Reading side chains in a minibinder for a DUF2147 protein

The target is a bacterial DUF2147 domain-containing protein.

Target sequence: MTPLRTLLSLACLLAALASPSLAQDLPKGPKAPPPEPNPEPICDTAAPSSGDWLMGRWVAPHSRWEFTRAADGKAAFGLEQKSDINKALGWKPGTRIDGKVTRLTGCTVRLEAGDEAVPAFVFEGVLTADGKVYGFAVNPAGDSARWILRRER

Starting minibinder: MDLEGYTKEQAIEIIQRYVFRNFSSGTPEKLKHAKKLAKYLADVYEEKKKKNPNDPQLDTVKEMYDIVQQSIKDYEDFR

Backbone model:
């Protein structure tokens, strides 16, 4: 005999998953273009690297990013949000959010934004021949977004 | 656009996640799409307002429109 509580819980889970998971398709509106894959990396992504290529300031349409070296030689990461495009993540314009670089090999980077046990987002990206970093950000809801960083200067 | 069954908070979250997924990259193709979505929302607003100036969804549609327009502005300022 299936408890009513269990059936209600399953129905709520399905509805919740369907609603947030369908963010690509708005009800009865224009359809988003398909996502594009990352361009080819400029380097052998498995090779060791100092990671110096990443250091300094980068910019995206919605944020300013900064990578610095800590005293132990590891990379540190921070960003300032320029707009509330990521408001669902709880960020405000002008707010700085620190994070950590968790992998920096070849011309690839992985980072986690924020100091919570569950990061505000995880970004993985690659440096390409045009001097930009192309990658994808994933938030705790499982949304994936294409992000492109350009040097600020 | 049919917002039946959504609260204002749900509709705003949907558009914010849609903008996050689709417009944050700043490519020309995504800018063109964002502008189409903004026009669509403007048309939805005007049609709802004409049918019922007190439609409870008018404020929600306008706020969704404003969110999309901010994304367009961010891209155009970025290049």

Every structure and binding outcome here is computed, not measured.

If we built the binder's Ser71 to Asn mutant, would it outdo the starting design? Probably not; the two are predicted to be even. In helix 3, serine only grazes the target's Ile85, while the larger asparagine packs against it. The pose shifts, and binder Glu29 and Lys30 gain contacts with target Pro33, to no clear benefit. The starting design remains the parent, meaning the best design so far, which only a better mutant replaces.

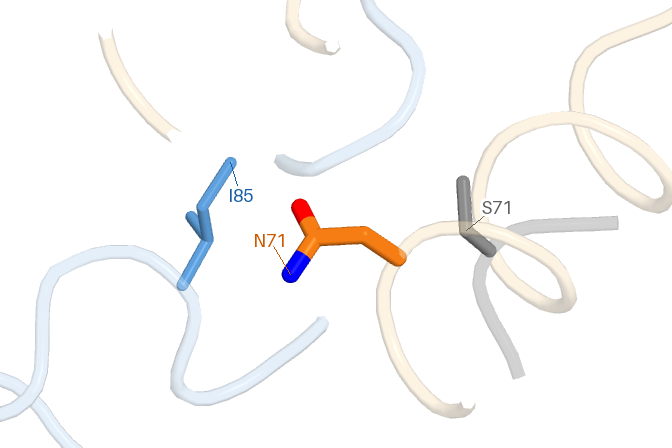
Ser71 to Asn beside target Ile85, with the old side chain in gray, the new one in orange and the target in blue. Dashes in these pictures mark polar contacts in a single prediction; the text follows the consensus of the predictions, so the two can differ.

Where does the Phe20 to Lys mutant stand relative to the parent? Behind it in predicted binding. From helix 1, the phenylalanine ring rests against the target's Asn86, Leu89, Asp143, Ala145 and Trp147. The mutant has no reliable pose, but a flexible, charged lysine is probably a poor substitute for a ring on this partly hydrophobic patch.

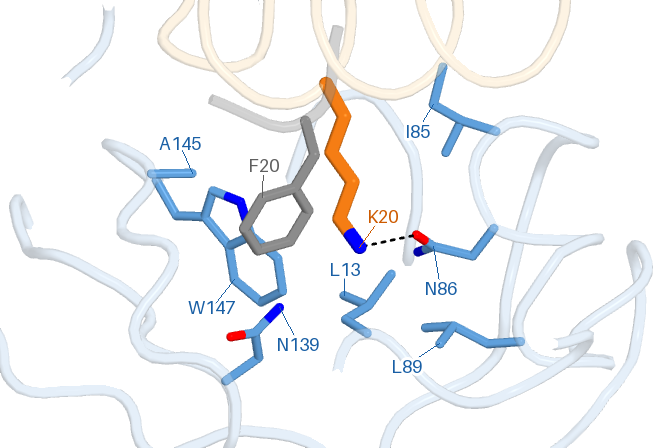
Phe20 to Lys, with target residues including Asn86, Leu89, Ala145 and Trp147.

True or false: Ser24 to Leu strengthens binding? False; predicted binding is essentially unchanged. This loop serine touches the target's Trp147 and hydrogen bonds to it. Leucine gives up the bond but spreads across target His62, Ile85 and Trp147, so the added packing may roughly repay the loss.

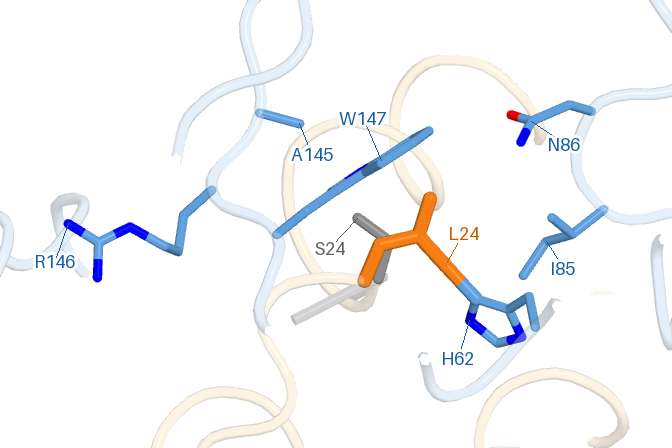
Ser24 to Leu, with target residues including His62, Ile85 and Trp147.

Would His33 to Lys tighten or loosen the grip on the target? Loosen it, according to the prediction. The histidine, in helix 2, lies along the target's loop from Pro30 to Pro33 and hydrogen bonds to the backbone of Lys31 there. The mutant cannot be placed with confidence. A flat ring plausibly suits this proline-rich stretch better than a long, positively charged chain.

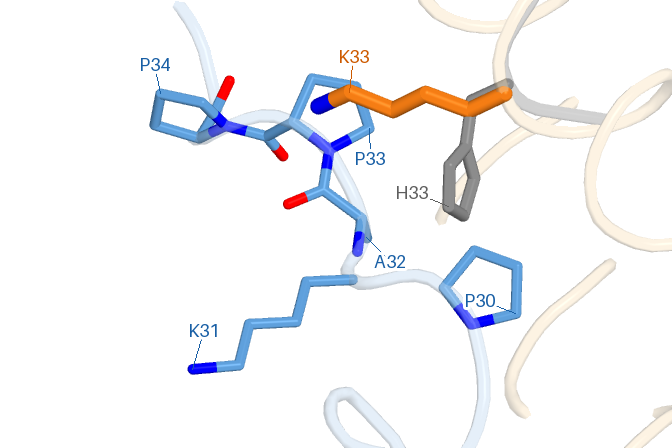
The His33 to Lys mutant laid onto the parent's pose, beside target Pro30 through Pro34.

Say we put Arg21 to Gln into the binder: gain, loss or no real change? No real change is expected. The helix 1 arginine forms a salt bridge with the target's Asp143. Glutamine still packs there and offers a hydrogen bond instead, which suggests that a neutral polar partner is enough.

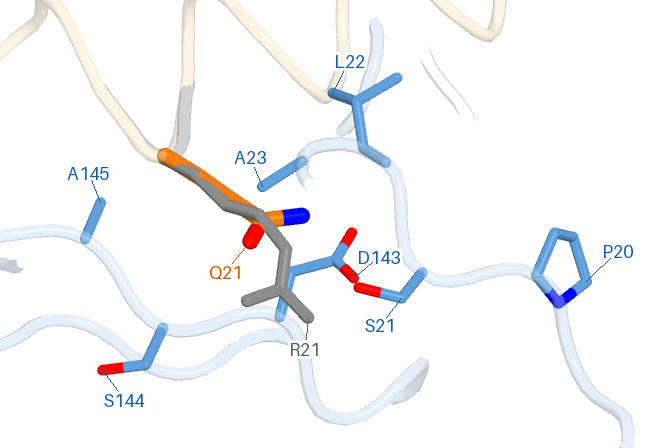
Arg21 to Gln, with target residues including Leu22, Ala23 and Asp143.

Would a Phe78 to Gln mutant beat the parent? Probably not; it is predicted to fall far short. Near the end of helix 3, the ring sits against the target's Val59, Ala60, Pro61 and Arg150. No dependable pose emerges with glutamine. The likely cause is the loss of a broad nonpolar face that a polar amide cannot supply.

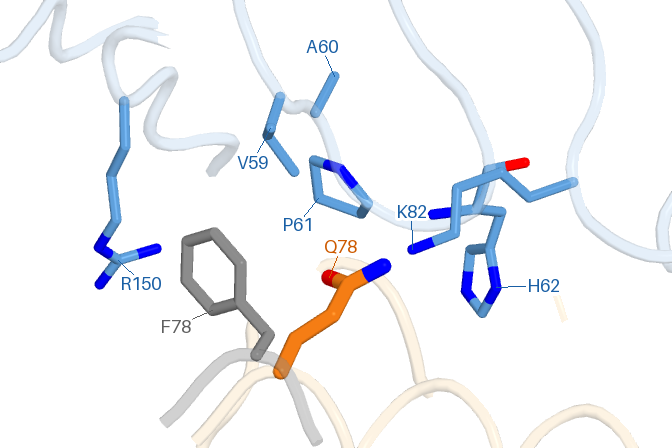
Phe78 to Gln, with target residues including Val59, Ala60, Pro61 and Arg150.

How does Asp74 to His compare with the parent? It comes out behind in the prediction. The aspartate, in helix 3, hydrogen bonds to the target's Ser83. A bulkier, rigid ring may be unable to keep that bond or make up for it, though the mutant's placement is too uncertain to tell.

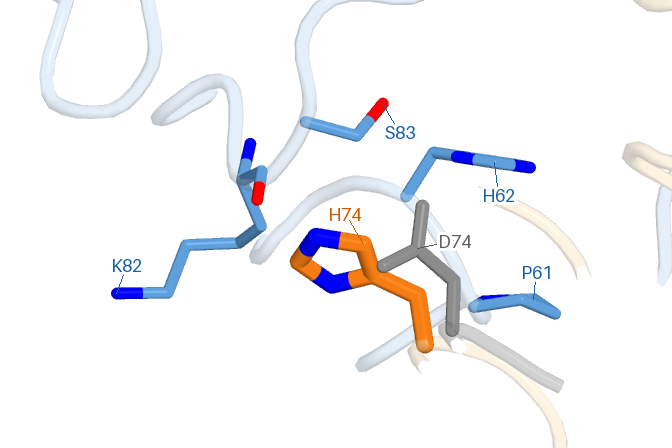
Asp74 to His, with target Pro61, His62, Lys82 and Ser83.

Is it true that Tyr6 to Ile strengthens binding? No; modelled binding stays about the same. This loop tyrosine only brushes the target's Pro27, and isoleucine makes no consistent contact. There seems to be little to lose at this edge of the interface.

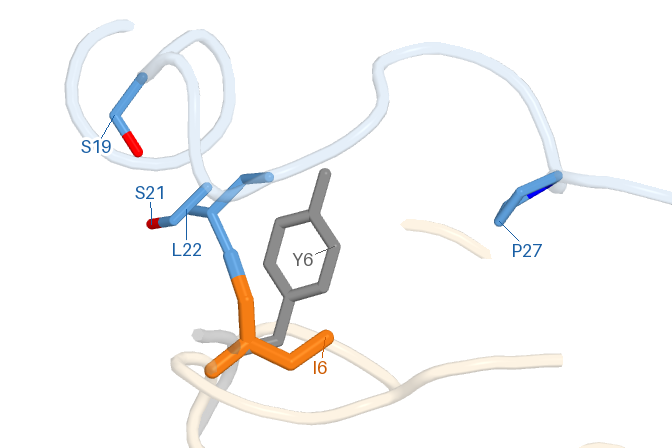
Tyr6 to Ile, with target Ser19, Ser21, Leu22 and Pro27.

Does Asn22 to Leu make the grip tighter or looser? Looser, as computed. The asparagine, in helix 1, has only a glancing contact with the target's Ala32, and the mutant settles into no trustworthy pose. The contacts do not explain this loss.

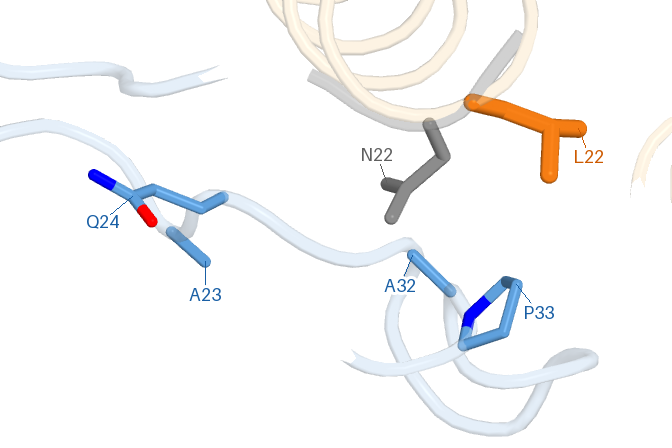
Asn22 to Leu, with target Ala23, Gln24, Ala32 and Pro33.

Suppose we introduce Asp74 to Pro: gain, loss or neither? A predicted loss. Proline's side chain cannot make the aspartate's hydrogen bond to target Ser83. It also lacks the backbone amide hydrogen that a helix relies on, so it may distort helix 3, although there is no reliable pose to confirm that.

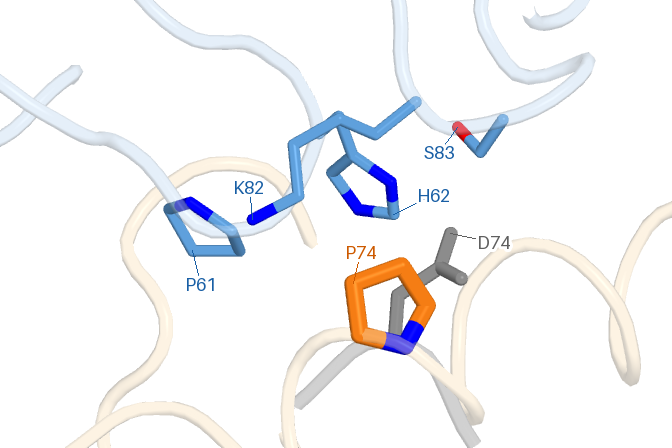
Asp74 to Pro, with target Pro61, His62, Lys82 and Ser83.

If Asp74 to Leu were built, would it surpass the parent? Probably not; they are modelled as even. The bond to target Ser83 disappears again, but leucine, which is comfortable in helices, packs against the target's His62 and Ile85. Taken together, the substitutions here suggest that the bond is dispensable when the replacement fits the helix and offers something in return.

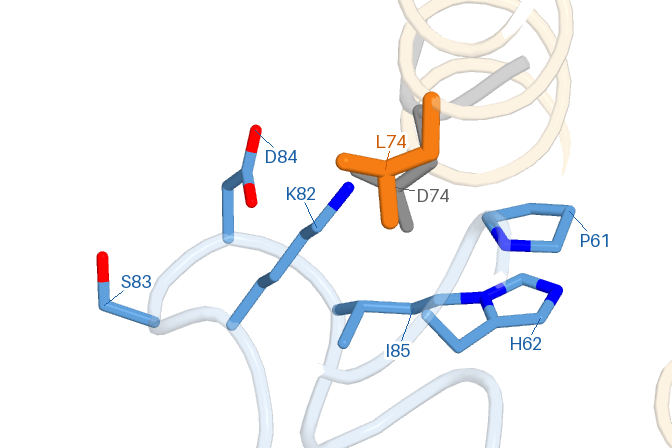
Asp74 to Leu, with target residues including His62, Ser83 and Ile85.

Where does Glu29 to Leu land against the parent? Level with it in predicted binding. The helix 2 glutamate sits near another negative charge, the target's Glu36. Leucine removes that pairing and leans on target Pro33, while binder Phe20 loses touch with target Asn86. Relieving an apparent repulsion does not necessarily improve a design.

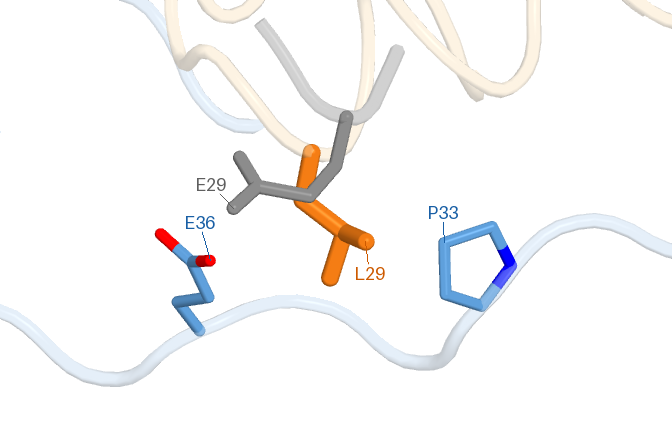
Glu29 to Leu, with target Pro33 and Glu36.

True or false: Asn22 to His improves binding? False; the prediction hardly moves. Histidine turns the faint touch on target Ala32 into real packing, and binder Asp74 and Phe78 pick up target Pro61 and Ile148, respectively. Since histidine is tolerated where leucine is not, this position may prefer a polar side chain.

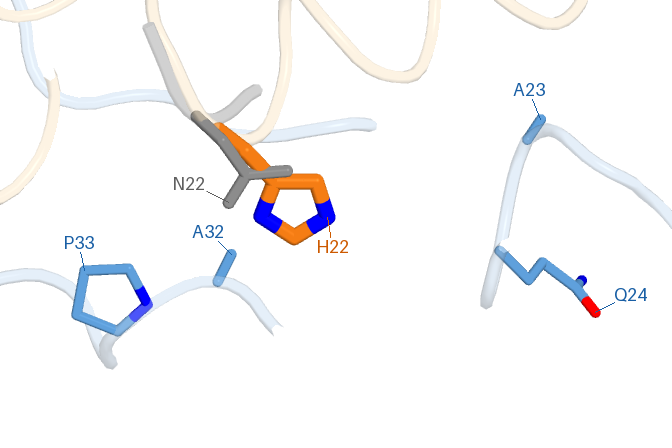
Asn22 to His, with target Ala23, Gln24, Ala32 and Pro33.

Would Val19 to Phe tighten or loosen the binder's hold? Neither, by the prediction. Both side chains reach from helix 1 to the target's Ile85. Among other small adjustments, neighboring Phe20 trades target Asn86 for Ala137, but the larger side chain finds no new partner of its own.

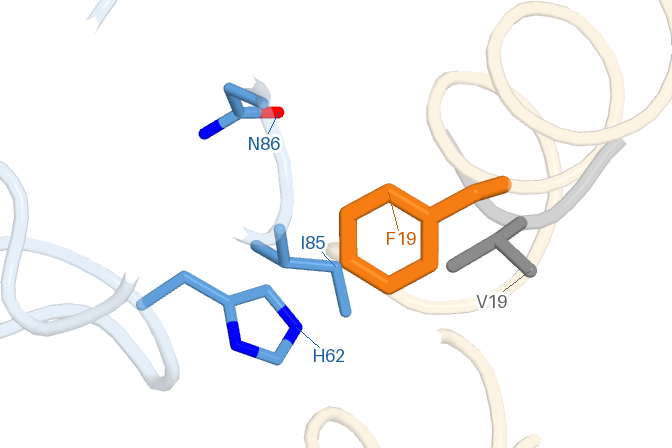
Val19 to Phe, with target His62, Ile85 and Asn86.

Say we engineer in Ser24 to Thr: gain, loss or no real change? A predicted gain. Threonine keeps the hydrogen bond to target Trp147 and, with its extra methyl group, also packs against target His62 and Ile85. Leucine offered that packing without the bond, so having both may be what helps. Elsewhere, binder Lys30 and His33 gain hydrogen bonds to the target's backbone, and binder Val19 loses target Ile85. This mutant becomes the parent.

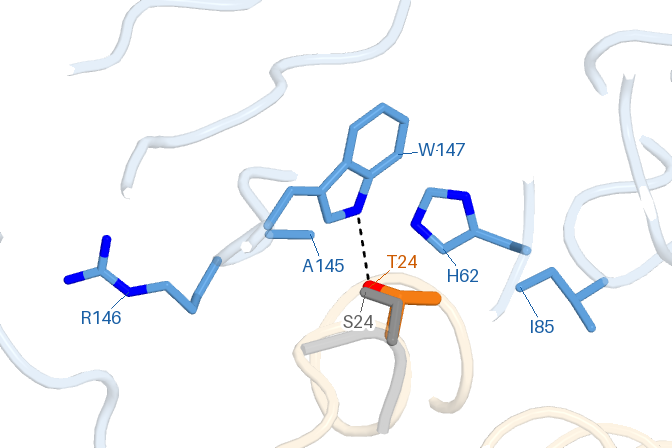
Ser24 to Thr, with target residues including His62, Ile85 and Trp147.

Would adding Tyr75 to Ile beat this new parent? Most likely yes, going by the prediction. The local contacts hardly explain it: the helix 3 tyrosine skims target Pro61, and isoleucine skims Pro61 and His62. Farther away, binder Glu13 and Gln16 engage target Ala88, with Gln16 also exchanging target Lys87 for Ile85, while binder Asn22 and Thr24 lose their packing on target Ala32 and His62, respectively. The benefit may therefore be indirect. Ile75 is carried forward alongside Thr24.

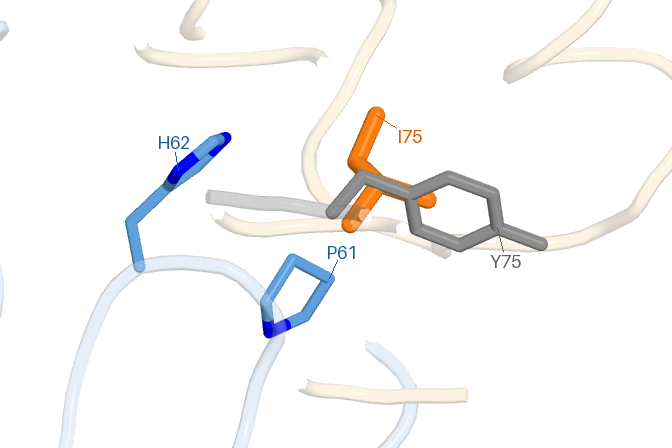
Tyr75 to Ile, with target Pro61 and His62.

Where does Thr24 to Glu stand relative to that parent? Ahead of it in predicted binding. In the parent, threonine packs against target Trp147 and hydrogen bonds to both it and the backbone of target Arg146. Glutamate gives up those bonds, lies against target His62 and Trp147, and forms a backbone-to-backbone hydrogen bond with target Ile148. It makes no salt bridge, so a better-seated loop is a likelier explanation than charge. Glu24 joins Ile75 in the parent.

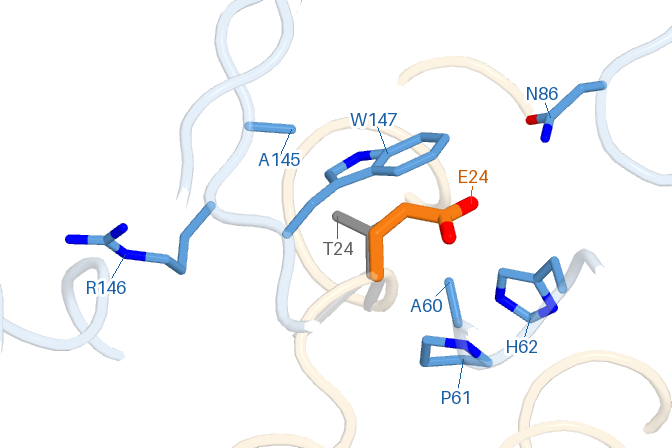
Thr24 to Glu, with target residues including His62, Arg146 and Trp147.

True or false: Tyr40 to Gln strengthens binding? False; binding is predicted to weaken. The helix 2 tyrosine lies across the target's Lys28, Gly29 and Pro30 and hydrogen bonds to the backbone of its Pro27 and Lys28. With glutamine the pose shifts, leaving this position only a faint contact with target Leu13, and binder Ser25 and Thr27 lose their hydrogen bonds to target Glu36. The tyrosine probably helps hold this long target loop in place, and it stays.

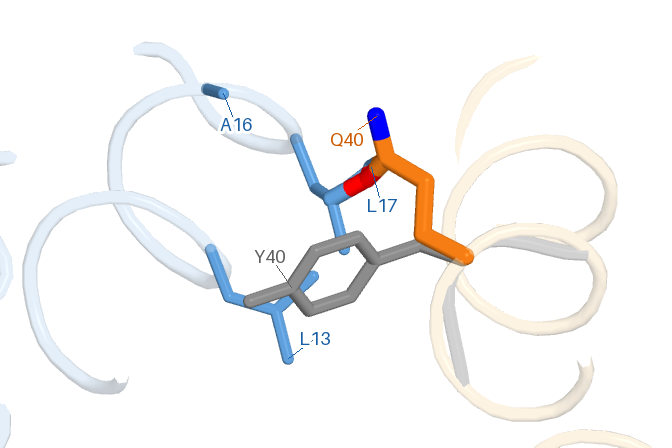
Tyr40 to Gln, with the parent laid onto the mutant's pose, near target Leu13, Ala16 and Leu17.

The best design of the series carries Ser24 to Glu, reached by way of threonine, and Tyr75 to Ile. It is predicted to bind far better than the start, and its interface is modelled with confidence.

Final minibinder: MDLEGYTKEQAIEIIQRYVFRNFESGTPEKLKHAKKLAKYLADVYEEKKKKNPNDPQLDTVKEMYDIVQQSIKDIEDFR

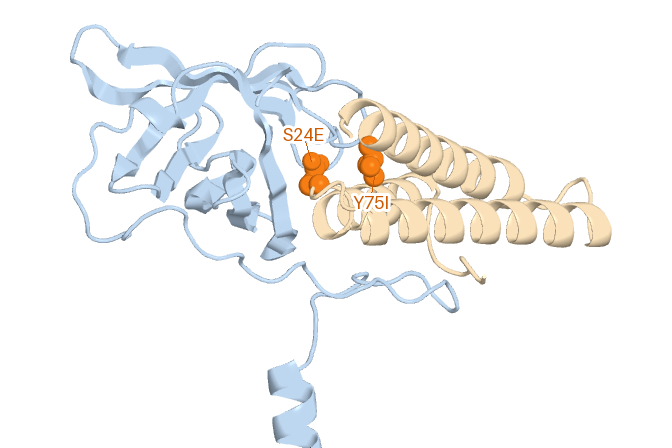
The whole final complex, with the target in pale blue, the binder in pale orange and its changed side chains, Glu24 and Ile75, as orange spheres.

For this target, the predictions favor rings at the binder's main anchors. Phe78, whose replacement costs the most, covers the target's Val59 to Pro61 and Arg150, while Phe20 occupies the patch around target Leu89, Ala145 and Trp147. The binder's His33 and Tyr40 line the target's proline-rich loop. At binder position 24, the favored side chains combine packing near target His62 and Trp147 with a loop position that still hydrogen bonds to the target, and glutamate leads threonine. At position 75, isoleucine is preferred to tyrosine, for reasons that remain unclear.

The predictions argue against trading those anchors for flexible polar chains, and against leucine at binder position 22 or histidine or proline at 74. They accept asparagine or histidine at 22 and aspartate or leucine at 74, and are indifferent to the substitutions tried at 6, 19, 21, 29 and 71, even those that add packing.